A helical minibinder against a Chloroflexota DinB family protein

A serine on a surface loop, with a phenylalanine right beside it, is the landmark of this site, offering both its hydroxyl and its backbone for hydrogen bonding. The target is a DinB family protein from a Chloroflexota bacterium, possibly just one domain of it, and the binder is a three-helix design of 77 residues. Every structure and every verdict on binding here comes from computation, with no experimental measurement behind it.

Target sequence: MTTEAEYAERRARLLGPMNGLSDSELKLAVREACARLATTLDSFCDRQATWKPDAEEWSAAQVGDHIALGTGVLGKIAGLLANGQAVTDEDWDPPPQFKGDAADLVDVKRRITGLPQFTDRLFDESNKANRLDLKANNSFLGDLNWREWFYFLRVHANAHVEQMEKLRSTPGFPS

Starting binder sequence: MTPREVFQLYIAVQLGKVEAELNKGDPELRREFEETLRESERLFREFRRERTPEVEGLLREIERVLRDFARILREAR

In silico complex, binder last:
């Protein structure tokens, strides 16, 4: 069972860099991570983006679909907290299907390309209200306020950039 | 189990893997990462038993991330 001290240490390691950032720097840091995600997905040609290492493993397009949906859900959570609203179980529900079929690639790229603007707007709206007293639980990091959830969007995006890049070195990856 | 719980497990496993990759040289953190992996595998097996079509794809990806997490920890020993 994870203790509060362990949660605090995880937050310090993964979210601690946010503590030295001004508002404009925090906003930019998250925007930059989302932009890197878009650049990374765009660097895959269609055949590469839809390639799956095996039938059970996600392609880069499927990873993109997941992160676009997840950023939307987690962004909503951050916005609710910033506005002093309690988060319900329904606010957590991601779309139930993760498909990543070739037919989805155009839509996934569009949604990923839109993420930097989404996070900019999210920050501006949330920072106007800026309630810090409400938190929502992250099962790895413990209870987070809206600013910590917002910075987490960067942590989450960077993890998926790494996931996409790992595909390039996976046996069978098309050139 | 609920879609929220599956999504939360996925987040936790991904973050645990990221942490393990970044801090694999620290023996005390490595022990924590091993415990996290074990707890996540247990929870994954519980969710797998109750799987529904809505979360099946996410559960398969959780399984892959768990294998990668385990590989990172083995290679760090």
């Amino acid at each position: 069972m994870t203790t509060e001290a362990e949660y605090a240490e995880r937050r310090a390691r993964l979210l601690g860099p946010m503590n030295g950032l001004s508002d404009s720097e925090l906003k930019l840091a998250v925007r930059e991570a989302c932009a890197r995600l878009a650049t990374t997905l765009d660097s895959f040609c269609d055949r590469q983006a839809t390639w799956k290492p095996d039938a059970e493993e996600w392609s880069a397009a499927q990873v993109g679909d997941h992160i676009a949906l997840g950023t939307g859900v987690l962004g909503k959570i951050a916005g609710l907290l910033a506005n002093g609203q309690a988060v319900t179980d329904e606010d957590w529900d991601p779309p139930p299907q993760f498909k990543g079929d070739a037919a989805d690639l155009v839509d996934v790229k569009r949604r990923i390309t839109g993420l930097p603007q989404f996070t900019d707007r999210l920050f501006d709206e949330s920072n106007k209200a800026n309630r810090l007293d409400l938190k929502a639980n992250n099962s790895f990091l413990g209870d987070l306020n809206w600013r910590e959830w917002f910075y987490f969007l960067r942590v989450h995006a960077n993890a998926h950039v790494e996931q996409m890049e790992k595909l390039r070195s996976t046996p069978g990856f098309p050139s | 189990m609920t879609p929220r719980e599956v999504f939360q497990l996925y987040i936790a496993v991904q973050l645990g893997k990221v942490e393990a990759e970044l801090n694999k040289g620290d023996p005390e953190l490595r022990r924590e990462f091993e415990e996290t992996l074990r707890e996540s595998e247990r929870l994954f097996r519980e969710f797998r038993r109750e799987r529904t079509p809505e979360v099946e794809g996410l559960l398969r990806e959780i399984e892959r991330v768990l294998r990668d997490f385990a590989r990172i920890l083995r290679e760090a020993r």

That serine is the target's S139. The binder lays helix 1 across its loop and the neighboring helices, while helix 2 meets the target's N-terminal region and helix 3 reaches toward the target's W58 and Q163. Each mutant carries one swap in the binder and is compared with the parent sequence, meaning the best design up to that point.

We begin with A12→P, in helix 1, where the alanine rests against the target's F140. The mutant ranks far worse, and no reliable bound arrangement emerges. Proline has no backbone NH to donate within a helix, so it probably distorts the very stretch that faces the loop.

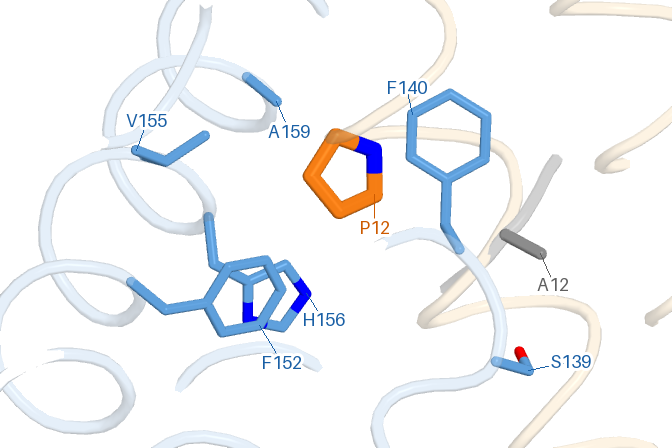
A12→P laid onto the parent's pose near target S139, F140 and F152, with the old side chain in gray, the new one in orange and target residues in blue. Dashes in these pictures mark polar contacts in a single prediction; the text counts only contacts that most of the models share.

A12→I puts a branched hydrocarbon in place of the same methyl group next to the target's F140. The modelled interaction gets much weaker. The isoleucine does contact target S139 and F140, and binder V18 picks up target A159, but the salt bridge from binder R60 to target E56 goes. My reading is that this much nonpolar bulk sits poorly against the serine and nudges the helix.

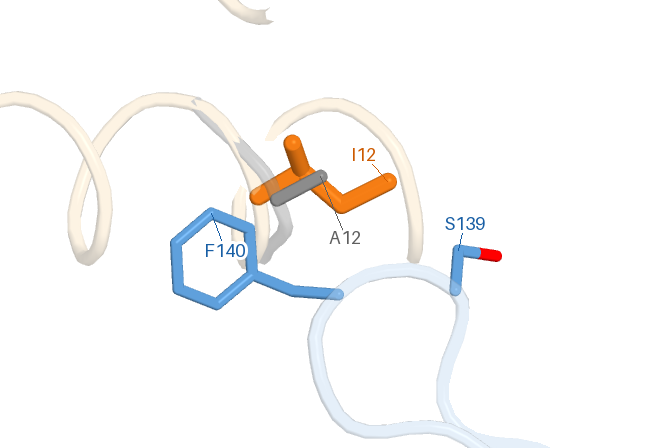
A12→I beside target S139 and F140.

Next is Q8→Y, also in helix 1. The glutamine lies against the target's W92 and S139, hydrogen bonds to the backbone of N137 and S139 and to the serine side chain, and uses its own backbone to bond to S139 as well. This swap is expected to reduce affinity sharply. The mutant cannot be placed on the target with confidence, plausibly because a large, rigid ring cannot reproduce the amide's bonds in that space.

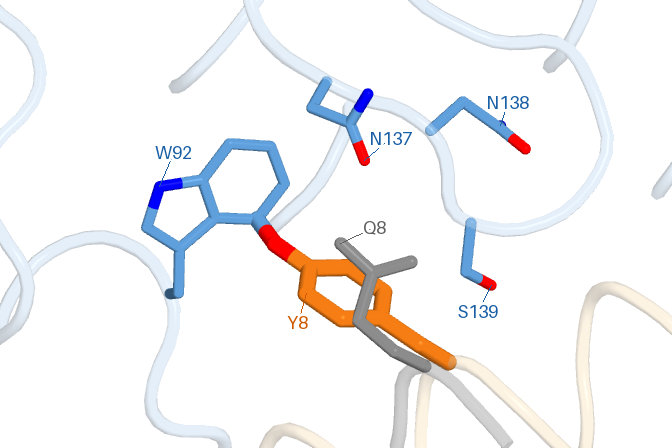
Q8→Y with target W92, N137, N138 and S139.

E19→R reverses a charge farther along helix 1, where the glutamate forms a salt bridge with the target's R13 and touches L14 and F140. It ranks worse. The new arginine still touches L14 but now faces the positive charge of R13, and the binder settles differently: its Y10 and Q14 meet target W58, while its Q8 gives up contacts with S139. Repulsion at one spot seems to unsettle the helix some distance away.

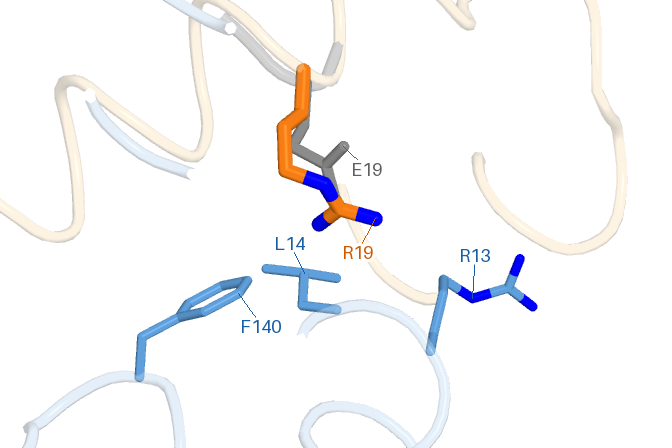
E19→R near target R13, L14 and F140, with the old binder laid onto the new pose.

In helix 3, R60→Q replaces an arginine that lies along the target's E56 and forms a salt bridge with it. The modelled interaction gets stronger, and this mutant becomes the parent sequence. The glutamine only grazes E56, and binder L15 loses touch with target L14, so the contacts do not explain the gain. An exposed salt bridge may simply be worth little once the cost of ordering and desolvating an arginine is paid.

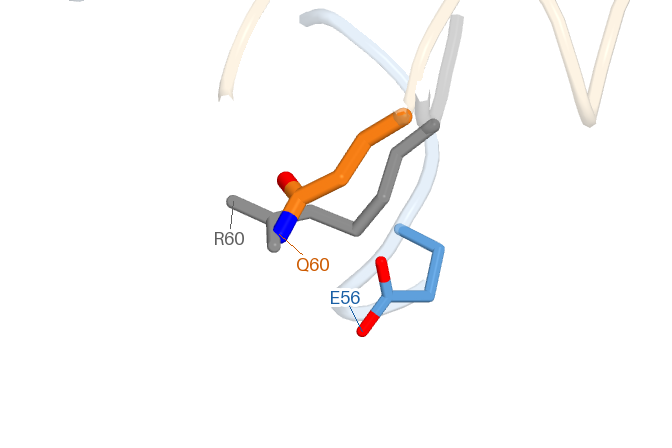
R60→Q next to target E56.

Q14→T shortens a helix 1 residue that just brushes the target's H160 and Q163. Predicted affinity falls. The threonine makes only a glancing contact with target A159, and binder E32 moves away from the like charge of target E6, which should hardly hurt. Threonine's shorter reach or lower helix propensity could be responsible, but the contacts give no clear answer.

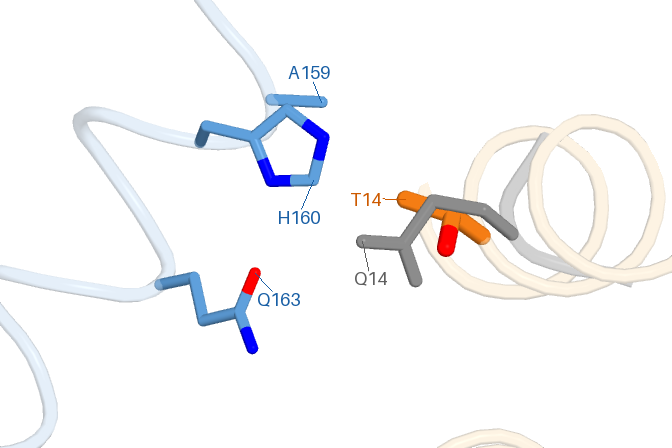
Q14→T among target A159, H160 and Q163.

E63→R changes a helix 3 glutamate that has no consistent contact with the target. The mutant ranks far below the parent sequence. The arginine finds no partner either, yet the binder repositions, losing the hydrogen bond from its T36 to target R10 and the contact of its L58 with target W58. The effect is presumably indirect, perhaps through the charge balance of this arginine-rich bundle.

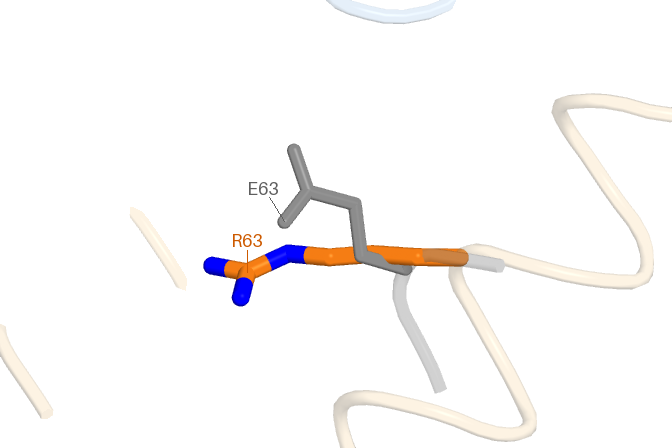
E63→R, with the old binder laid onto the new pose and no target residue near enough to draw.

Q8→M returns to the glutamine that lies against the target's W92 and bonds to N137 and S139, offering a flexible side chain of similar length. A large drop in affinity is expected. Methionine contacts W92 and N138 and keeps the backbone bond to S139, but the side-chain hydrogen bonds are gone. Binder L15 and E19 also lose target L141 and F140, respectively, and new contacts, including a salt bridge from binder E21 to target K166, do not compensate. Filling the space is apparently not enough without the amide.

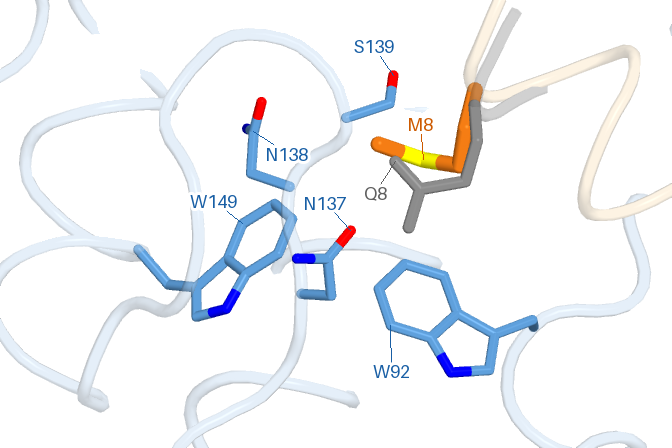
Q8→M with target W92, N137, N138, S139 and W149.

G57→Q adds a side chain in helix 3, where the glycine only skims the target's W58. The ranking is essentially unchanged, and the parent sequence stays. The glutamine reaches target F98, while binder F7 loses target G70. There seems to be room here, though little to gain from filling it this way.

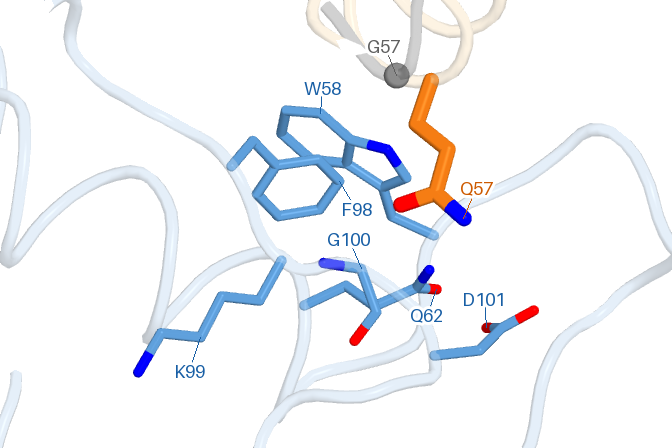
G57→Q near target W58, Q62 and F98.

G16→L does something similar in helix 1, at a glycine in light contact with the target's F140. Here the modelled interaction becomes far weaker, with no dependable placement of the binder. The glycine probably leaves clearance for the phenylalanine ring, and a leucine would crowd it.

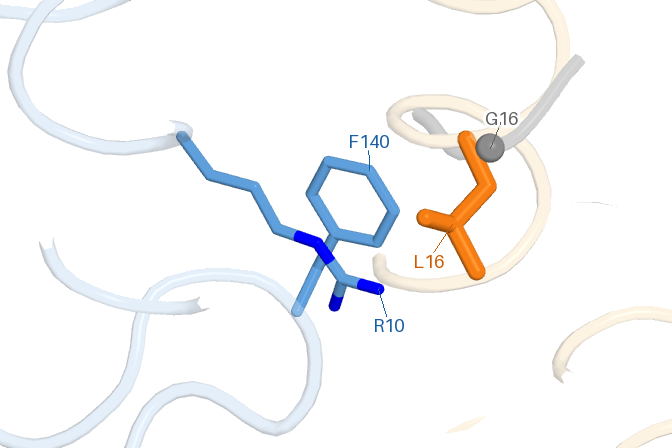
G16→L laid onto the parent's pose beside target R10 and F140.

Q8→N keeps the amide that bonds to the target's N137 and S139 but shortens the arm lying against W92 by one methylene. It ranks far worse. Asparagine touches S139 and retains the backbone bond to it, but loses W92 and the side-chain hydrogen bonds. Binder Y10 gains a bond to target H66, while binder F7 and L58 lose target G70 and W58, respectively. Taken with tyrosine and methionine, this suggests the position needs both the amide and glutamine's reach.

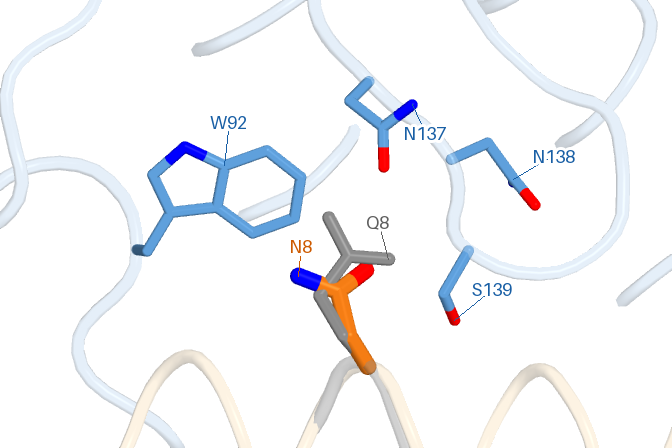
Q8→N with target W92, N137, N138 and S139.

A12→T replaces the helix 1 alanine, which in the current parent sequence only lightly touches the target's S139 and F140. The swap is expected to enhance affinity greatly, and it is carried forward alongside Q60. Threonine hydrogen bonds to both the side chain and the backbone of S139. Elsewhere, binder F33 meets target F140, and binder E54 gains a backbone hydrogen bond with target Q97. Isoleucine is also β-branched, so the likely advantage is a hydroxyl on a compact side chain, which satisfies the serine without crowding the loop or breaking the helix as proline would.

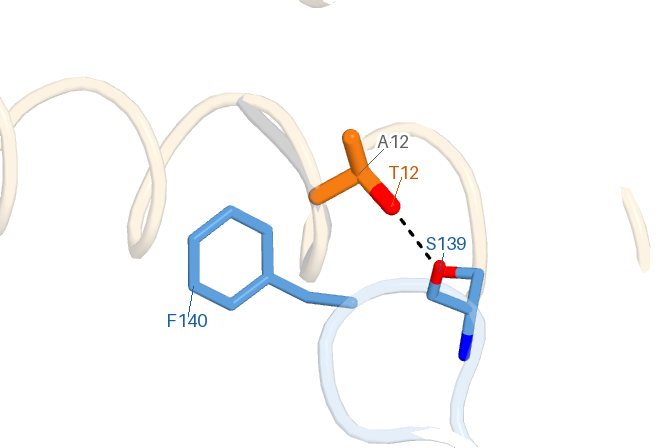
A12→T beside target S139 and F140.

F7→Q removes a helix 1 ring nestled among the target's G70, V73, L74, W92 and P96. The modelled interaction stays about as strong, and the parent sequence is kept. Of those partners the glutamine retains only W92, and the bond between binder E54 and target Q97 disappears. The contacts do not explain this tolerance, but it suggests that the ring contributes less than its snug fit implies.

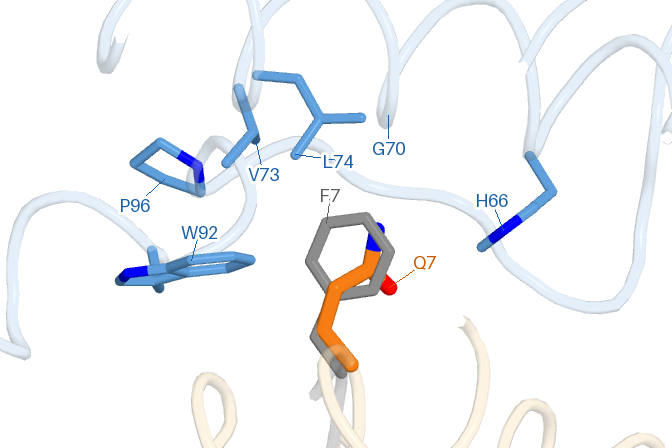
F7→Q among target G70, V73, L74, W92 and P96.

V65→Q makes a helix 3 residue polar at a position with no regular target contact. The mutant ranks much worse. The glutamine only brushes target Q163, and binder Y10 gains a hydrogen bond to target H66 while leaving H160. Binder T12 also loses its bond to the backbone of target S139, and binder F33 loses target F140. The valine may support the binder's own core, holding the helices in register for those contacts.

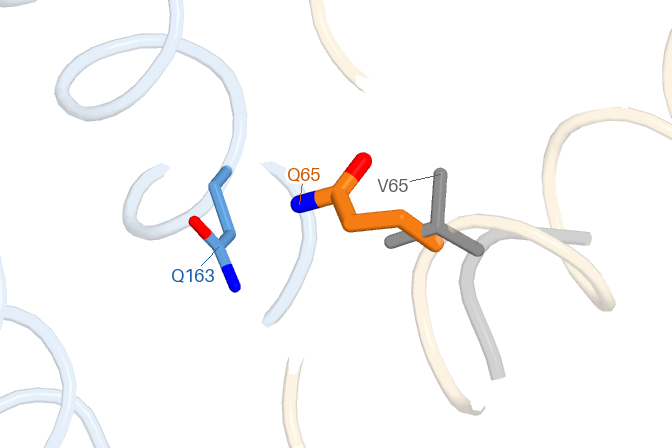
V65→Q near target Q163.

E56→R reverses the charge of the binder's own E56, a helix 3 residue that grazes the target's Q97. This is expected to reduce affinity. The arginine has no lasting contact with the target, and the nearby backbone bond between binder E54 and target Q97 is lost. That bond also disappears with F7→Q at no evident cost, so it is unlikely to be the whole explanation, and the added positive charge may matter.

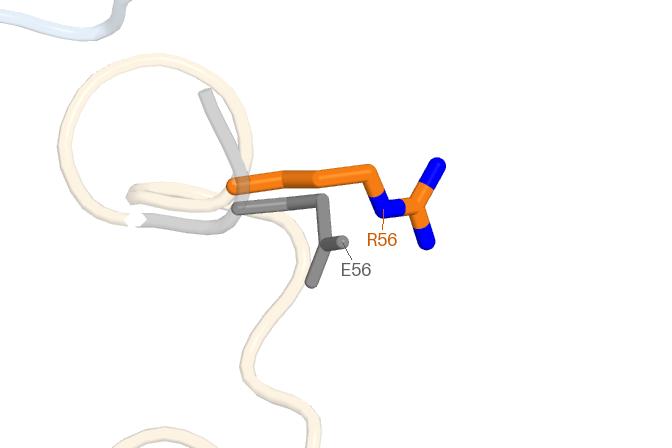
Binder E56→R, with no target residue near enough to draw.

E19→N puts a shorter, neutral residue in place of the helix 1 glutamate that pairs with the target's R13 and touches L14 and F140. The modelled interaction weakens greatly. Asparagine hydrogen bonds to R13 and still touches F140, but the salt bridge and its L14 contact are gone. Binder T12 loses its bond to the backbone of target S139, and new bonds from binder Y10 to target H66 and H160 do not make up for it. Together with the arginine mutant, this points to a need for negative charge, and perhaps glutamate's length, opposite R13.

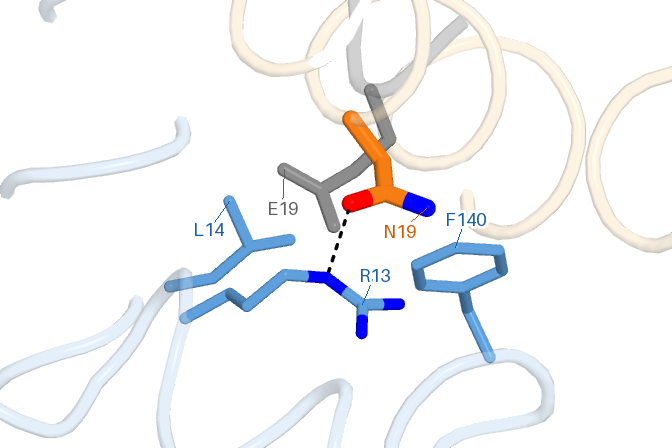
E19→N with target R13, L14 and F140.

The best design overall carries R60→Q and A12→T. It ranks far better than the start, and its interface is predicted with confidence.

Final binder sequence: MTPREVFQLYITVQLGKVEAELNKGDPELRREFEETLRESERLFREFRRERTPEVEGLLQEIERVLRDFARILREAR

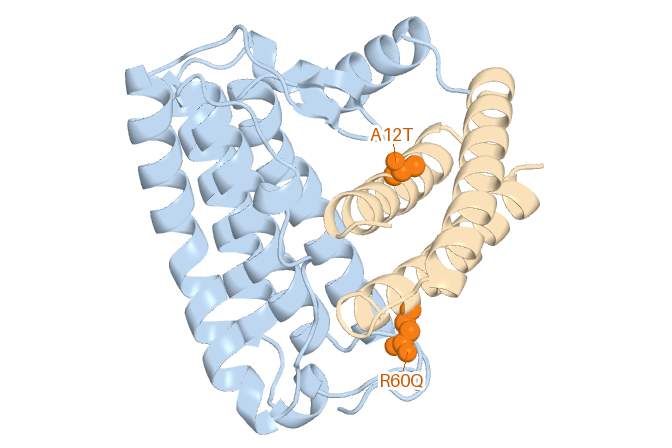
The whole final complex, with the target in pale blue, the binder in pale orange and the side chains changed from the start as orange spheres.

What the predictions favor on this target is a close polar fit between helix 1 and the loop around target S139 and F140. That means glutamine at binder position 8, a compact hydroxyl-bearing threonine at 12, glycine's clearance at 16, and glutamate at 19 facing target R13. Around these, binder I11, L15 and F33 cover the target's nonpolar F140, L141 and F152, and binder R4 and E32 form salt bridges with target D89 and R10, though none of these binder residues is tested by a swap. Binder positions 7 and 57 tolerate glutamine, 60 prefers it to arginine, and 14 prefers it to threonine. The predictions argue against proline or nonpolar bulk facing the loop, against changing the length or chemistry of Q8, and against neutralizing or reversing E19. They also favor keeping the binder's V65 nonpolar and avoiding arginine in place of its E56 and E63, even though these residues make little or no contact with the target.